Student: What is the starting design, and how does it sit? It is a nanobody against a RelE family toxin from a Burkholderiaceae type II toxin-antitoxin system.

Target: MKTCELKFHPVAKNEWYELDAEVRRQMKKKLGERLKNPHVKSARLRDMPGCFYKIKLKTVGYRLVYEVVGEDAEIVVWAIGKRERNQAYLSAKRRTDSVG

Starting nanobody: QVQLVQSGGGLVQAGGSLRLSCAASVRNFSIFALGWYRQAPGKQRELVADIIGDNSTNYADSGKGRFTISRDNAKNTVYLQMNRLKPEDTAVYYCHAEELGDPSNNAWGQGTQVTVSS

The two are predicted to dock like this:
Amino acid sequence: MKTCELKFHPVAKNEWYELDAEVRRQMKKKLGERLKNPHVKSARLRDMPGCFYKIKLKTVGYRLVYEVVGEDAEIVVWAIGKRERNQAYLSAKRRTDSVG
Amino acid sequence: QVQLVQSGGGLVQAGGSLRLSCAASVRNFSIFALGWYRQAPGKQRELVADIIGDNSTNYADSGKGRFTISRDNAKNTVYLQMNRLKPEDTAVYYCHAEELGDPSNNAWGQGTQVTVSS
């Protein structure tokens, strides 16, 4: 079973390093699991064009939105944010709309 | 098990440059988070720079603007380019690799001495 390459949208990169260390640790673990099995049906974001998924850290209230690109060649992290008001989803949607 | 072998380092005059390399013995290098740390005598090991994925880098204030971490997944190698070196950069430098999704799968390189003379 092959694993994906991992890239970050420039703003998502900043969001990653602004996370508290414990939140980042939990997100690393989930992201590593997704790199091995990127298509998680229950996490699919159907309102976005393409293969977009979310990672949720329920106890700390953070979400990460990623896209699977190519023939499952890479994961691109588009946004990370707190759960309230769907911040990560809305950020990902705006960022993907502005890529030209 | 991940094993790391470092190269580079040595003695350099202040203002000079060095490039450290760290090669990993793994099958899926792309899923490892990588970092460089340093330890001066009598001090705790401290983060210098880390990289997750291909392009998400972070730097400690002490080296920001002077140091660059990068990775070459085809060669299973992570690098630290150190420019405008100062005597206070003198330390043993260690690379570290940790598997995303399995943080118990991690290793440190053997360390390399960097000595910056005035």

Tutor: The structures and all effects on binding are judgments from a prediction model, not measurements. Numbering runs sequentially along each chain, without an antibody scheme.

The nanobody's CDR2 lies along the target strand carrying Leu6 to Phe8 and reaches Lys13, Trp16 and Tyr17 on a helix. CDR1 sits by target Thr3 to Glu5, and framework Asn73 hydrogen-bonds to that glutamate. In CDR3, Leu100 rests against target Lys28 and Glu99 forms a salt bridge with target Lys36. Each mutation goes into the template, meaning the best design so far.

Student: What does Asp50Leu do in CDR2?

Tutor: Predicted binding is sharply reduced. Asp50 hydrogen-bonds to target Tyr17, which a leucine side chain cannot do. The mutant has no reliable placement, so blaming that lost bond is only an inference.

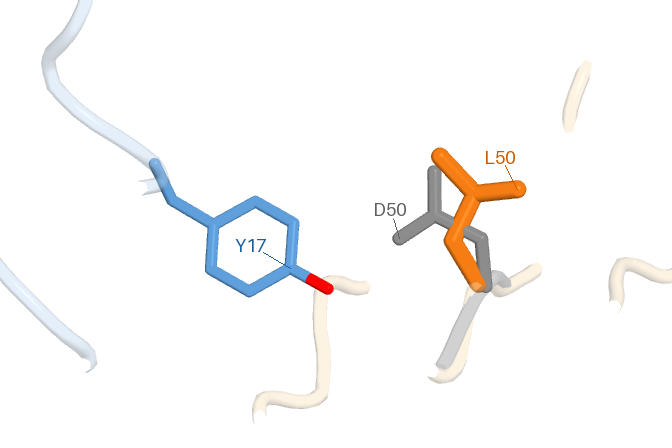
Asp50Leu overlaid on the template's pose near Tyr17, with the old side chain gray, the new one orange and target residues blue. In every panel, a dashed line is a polar contact in that particular model; the text follows the consensus of the predictions, so the two can differ.

Student: And Gly101Ser, in CDR3?

Tutor: Predicted affinity increases, and this becomes the template. Glycine only grazes the target helix. Serine settles against its Gly32 and Glu33, hydrogen-bonds to Lys36 and makes a backbone hydrogen bond to Lys29. A small polar group seems to suit this charged surface.

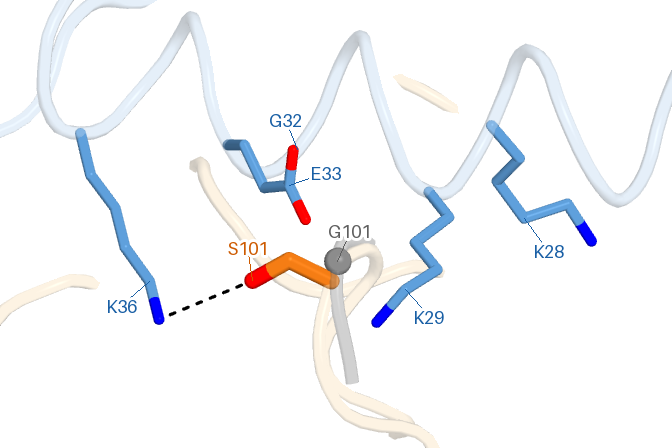
Gly101Ser with target Lys28, Lys29, Gly32, Glu33 and Lys36.

Student: What about Ser56Lys, in CDR2?

Tutor: It is predicted to destabilize the complex severely. Ser56 lies against target Phe8 and Tyr17 and hydrogen-bonds to the tyrosine. The lysine design finds no convincing position, perhaps because it puts a positive charge into an aromatic patch beside target Lys13.

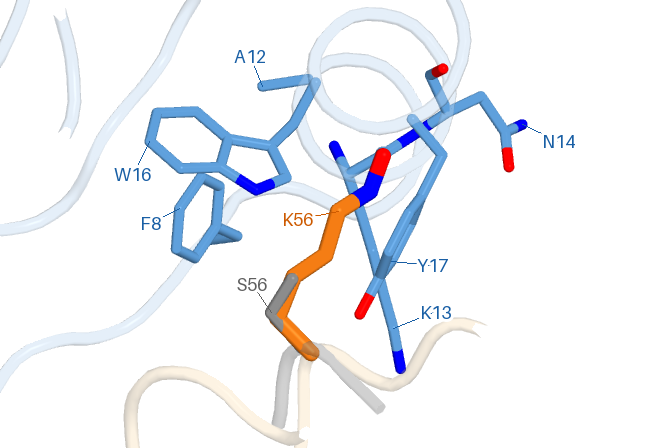
Ser56Lys with target Phe8, Lys13, Trp16 and Tyr17.

Student: How does neighboring Thr57Ile fare?

Tutor: It ranks worse. Threonine and isoleucine both just brush target Tyr17, so the contacts don't explain the drop.

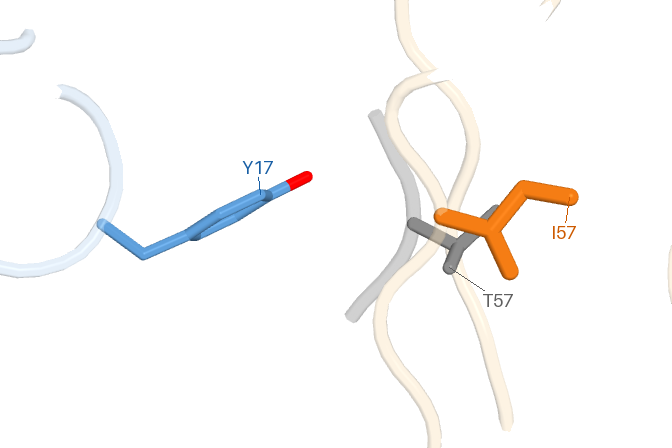
Thr57Ile beside target Tyr17.

Student: What happens with Ile52Leu, also in CDR2?

Tutor: The modelled interaction gets much weaker. Ile52 leans on target Trp16, whereas the leucine design cannot be placed with confidence. The two side chains are equally large and similarly hydrophobic, which points to shape: isoleucine branches at the beta carbon, leucine one carbon farther out.

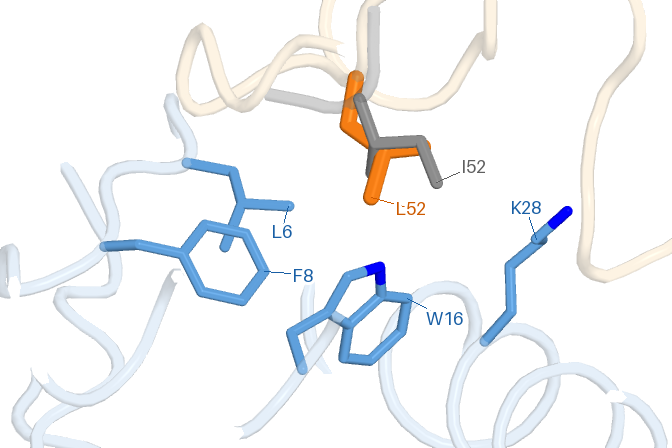
Ile52Leu overlaid on the template's pose, with target Leu6, Phe8, Trp16 and Lys28.

Student: And Ile52Val?

Tutor: Predicted binding is essentially unchanged, so Ile52 stays. Valine keeps the contact with target Trp16 and also meets Phe8. It shares isoleucine's beta branch, supporting the idea that this shape suits the site.

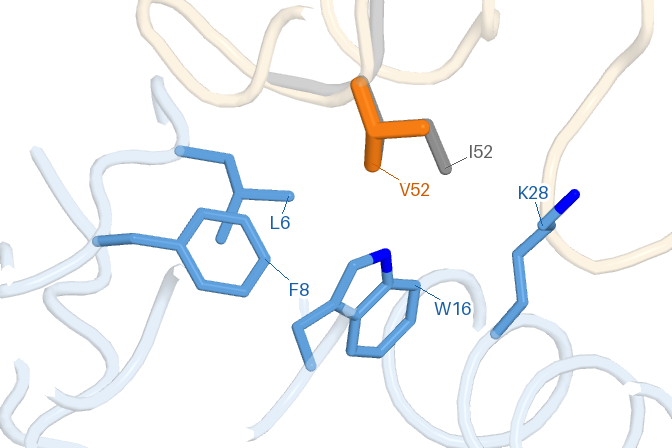
Ile52Val with target Leu6, Phe8, Trp16 and Lys28.

Student: What does Asp54Ser do in the same loop?

Tutor: Predicted binding is improved, and the template now carries Asp54Ser/Gly101Ser. Aspartate forms a salt bridge with target Lys7 but also sits near the negative Glu5. Serine keeps the backbone pairing with target Leu6 and adds a hydrogen bond to that residue's backbone. The new bond and the relief of repulsion apparently outweigh the lost salt bridge.

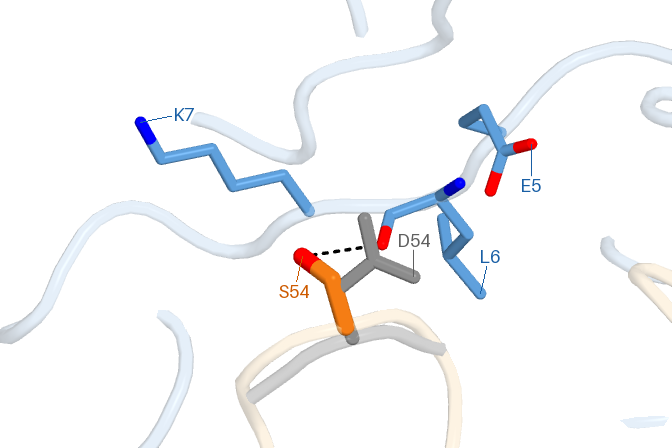
Asp54Ser with target Glu5, Leu6 and Lys7.

Student: What about Ala33Phe, in CDR1?

Tutor: It ranks about level and is not kept. Alanine has no consistent contact, and the ring merely skims target Lys28. Binder Ile52 gains contacts with target Phe8 and Lys28 while binder Asn55 loses its packing against Phe8, so the bulk seems only to rearrange the interface.

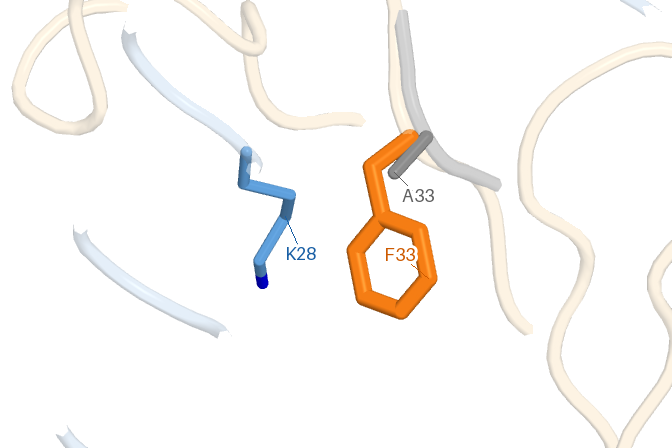
Ala33Phe near target Lys28.

Student: How does Ser56Pro fare?

Tutor: Predicted affinity decreases steeply. Serine contacts target Phe8 and Lys13 and hydrogen-bonds to Tyr17, while proline retains just a faint touch on Lys13. Binder Glu98 gains a salt bridge to target Lys28, but binder Ser30 and Asn73 lose contacts with target Cys4 and Glu5. Proline's rigid ring and missing backbone NH may distort the loop.

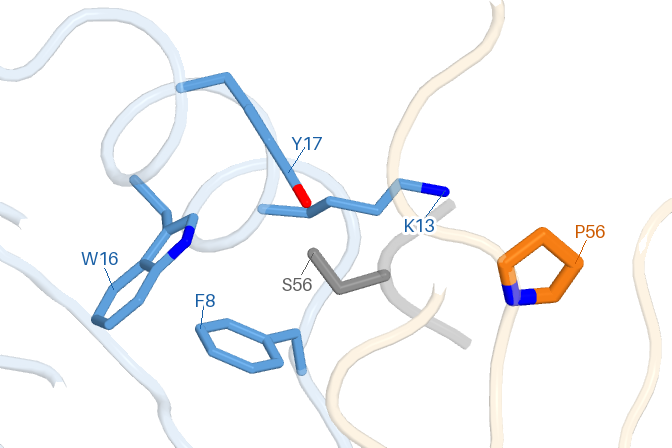
Ser56Pro with target Phe8, Lys13, Trp16 and Tyr17.

Student: And Leu100Gly, in CDR3?

Tutor: This design ranks far worse. Leu100 nestles against target Lys28 and Gly32, and without it no dependable arrangement emerges. Glycine probably removes a hydrophobic anchor and loosens the loop.

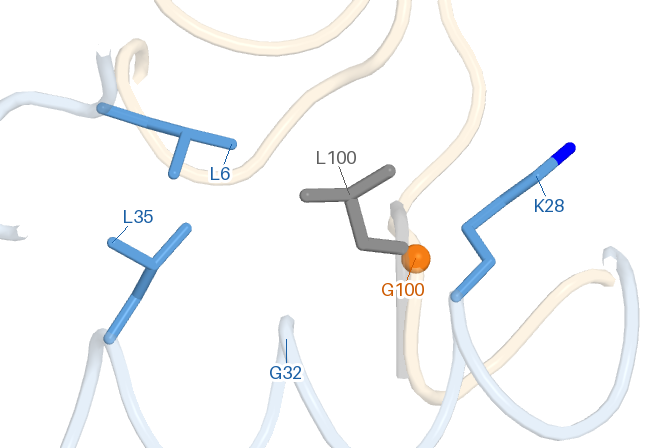
Leu100Gly overlaid on the template's pose, with target Leu6, Lys28, Gly32 and Leu35.

Student: What does Ser101Gly do?

Tutor: The modelled interaction gets weaker, so serine stays. The reversal gives up the hydrogen bond to target Lys36 and the close fit against Gly32 and Glu33. Contacts elsewhere shift both ways, but the result agrees with the earlier comparison: serine seems useful with either residue at binder position 54.

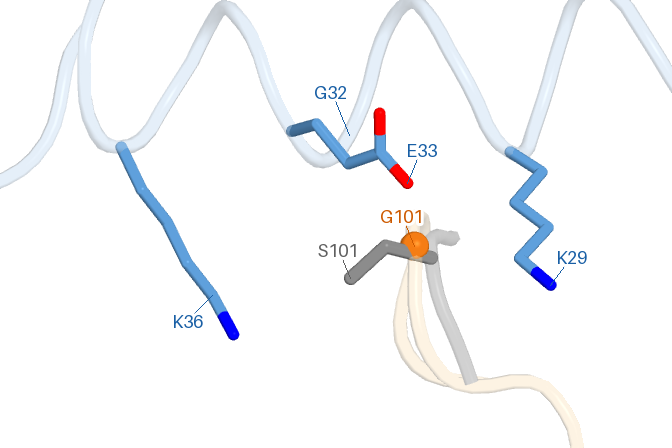
Ser101Gly with target Lys29, Gly32, Glu33 and Lys36.

Student: What about Asn58Phe, in CDR2?

Tutor: Predicted affinity holds about steady, and Asn58 remains. Both side chains rest against target Tyr17, while binder Ile31 loses touch with target Thr3. A second aromatic ring brings no evident benefit here.

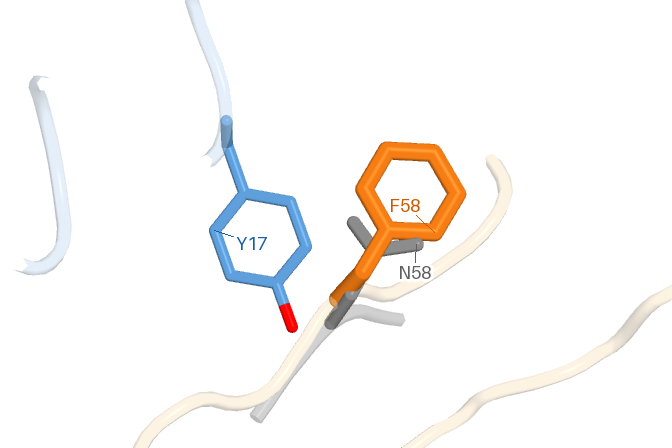
Asn58Phe beside target Tyr17.

Student: And Ser101His?

Tutor: Predicted binding is reduced. Histidine still hydrogen-bonds to target Lys36 and lies against Lys29, Gly32 and Lys36, but no longer Glu33. Farther away, binder Asn28 and Asn73 lose packing against target Thr3 and Glu5. The larger ring may nudge the nanobody out of position.

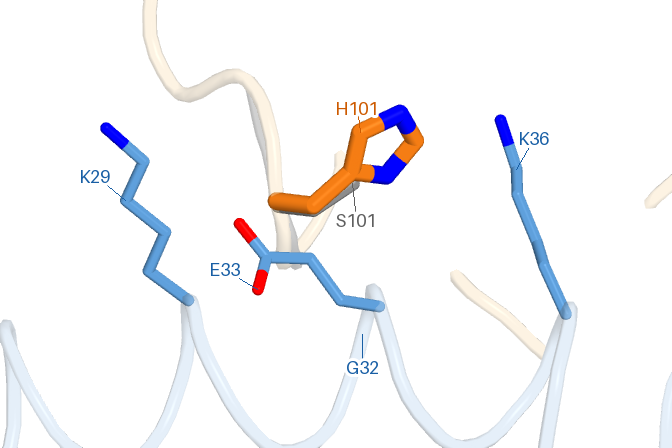
Ser101His with target Lys29, Gly32, Glu33 and Lys36.

Student: What happens with Asn55Leu, in CDR2?

Tutor: It is predicted to destabilize the complex greatly. Asn55 lies along target Lys7 and Phe8, hydrogen-bonds to the Phe8 backbone, and uses its own backbone to bond with Lys13. The mutant's placement is uncertain. Leucine is similar in size but has no side-chain amide, suggesting that this polar group secures the loop.

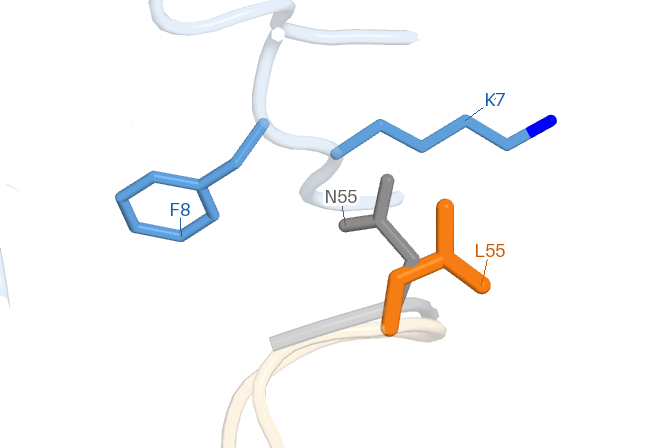
Asn55Leu with target Lys7 and Phe8.

Student: How does Ser56Leu fare?

Tutor: Predicted affinity increases greatly, and the mutation joins the template. Leucine gives up serine's hydrogen bonds to target Tyr17 but fits against Phe8, Lys13, Trp16 and Tyr17 together. Binder Thr57 now makes a backbone hydrogen bond to Tyr17, and binder Ile52 trades target Trp16 for Lys28. This aromatic patch appears to reward hydrophobic filling, provided it comes without lysine's charge or proline's backbone constraint.

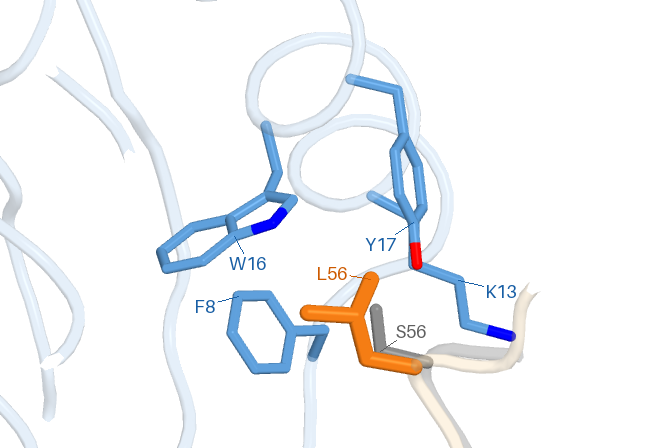
Ser56Leu with target Phe8, Lys13, Trp16 and Tyr17.

Student: What about Leu100Phe?

Tutor: It ranks worse. The ring keeps the contacts with target Lys28 and Gly32 and also reaches Leu6 and Leu35. CDR1 and CDR2 gain contacts too, but binder Ser101 loses its hydrogen bond to target Lys36. The extra bulk may displace that neighbor, so touching more of the target need not help.

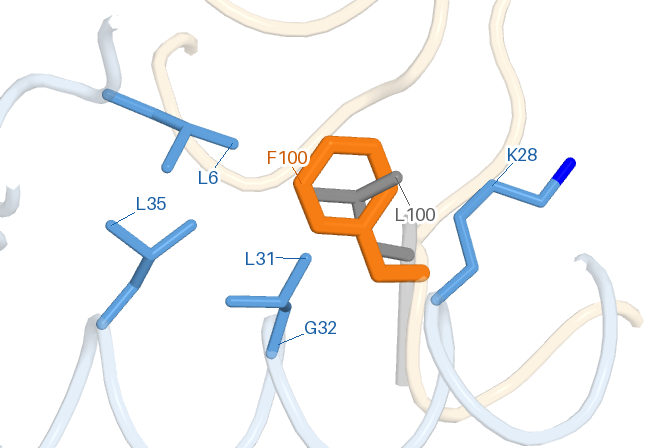
Leu100Phe with target Leu6, Lys28, Leu31, Gly32 and Leu35.

Student: And Thr57Asp?

Tutor: Predicted binding is about the same, so threonine stays. Its backbone hydrogen bond to target Tyr17 gives way to glancing contacts with Lys13 and Tyr17. Given the earlier isoleucine result, this position may prefer a polar residue, though the evidence is thin.

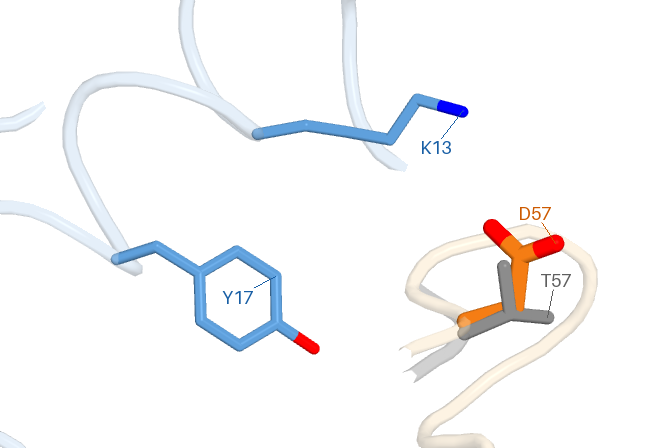
Thr57Asp with target Lys13 and Tyr17.

Student: Which design is best overall?

Tutor: The one carrying Asp54Ser/Ser56Leu/Gly101Ser. It ranks far better than the start, and its interface is predicted with confidence.

Final nanobody: QVQLVQSGGGLVQAGGSLRLSCAASVRNFSIFALGWYRQAPGKQRELVADIIGSNLTNYADSGKGRFTISRDNAKNTVYLQMNRLKPEDTAVYYCHAEELSDPSNNAWGQGTQVTVSS

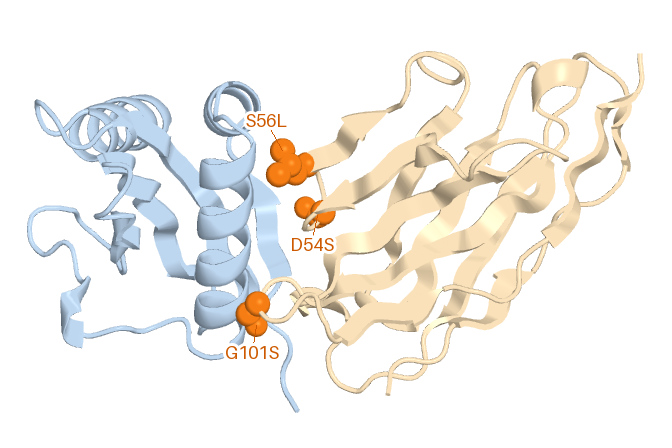
The whole final complex, with the target pale blue, the binder pale orange and the side chains that differ from the start as orange spheres.

Student: So what does this target want from a binder?

Tutor: The predictions favor a CDR2 that combines hydrogen bonds to the target's strand with hydrophobic filling of its aromatic patch. Binder Ser54 and Asn55 bond to the backbone of target Leu6 and Phe8, and binder Leu56 sits among target Phe8, Lys13, Trp16 and Tyr17. Binder position 52 does best with beta-branched isoleucine or valine.

In CDR3, they favor a medium hydrophobic residue, Leu100, against target Lys28 and Gly32, followed by a small polar one, Ser101, reaching target Lys36. Binder Glu99 also pairs with that lysine, and binder Ser30 and Asn73 hold target Cys4 and Glu5, though these positions are untested.

In the binder, the predictions argue against leucine at 50, 52 or 55, a negative charge at 54, lysine or proline at 56, isoleucine at 57, and either glycine or a bulky ring at 100 or 101. Phenylalanine is tolerated at 33 and 58 but brings no predicted gain.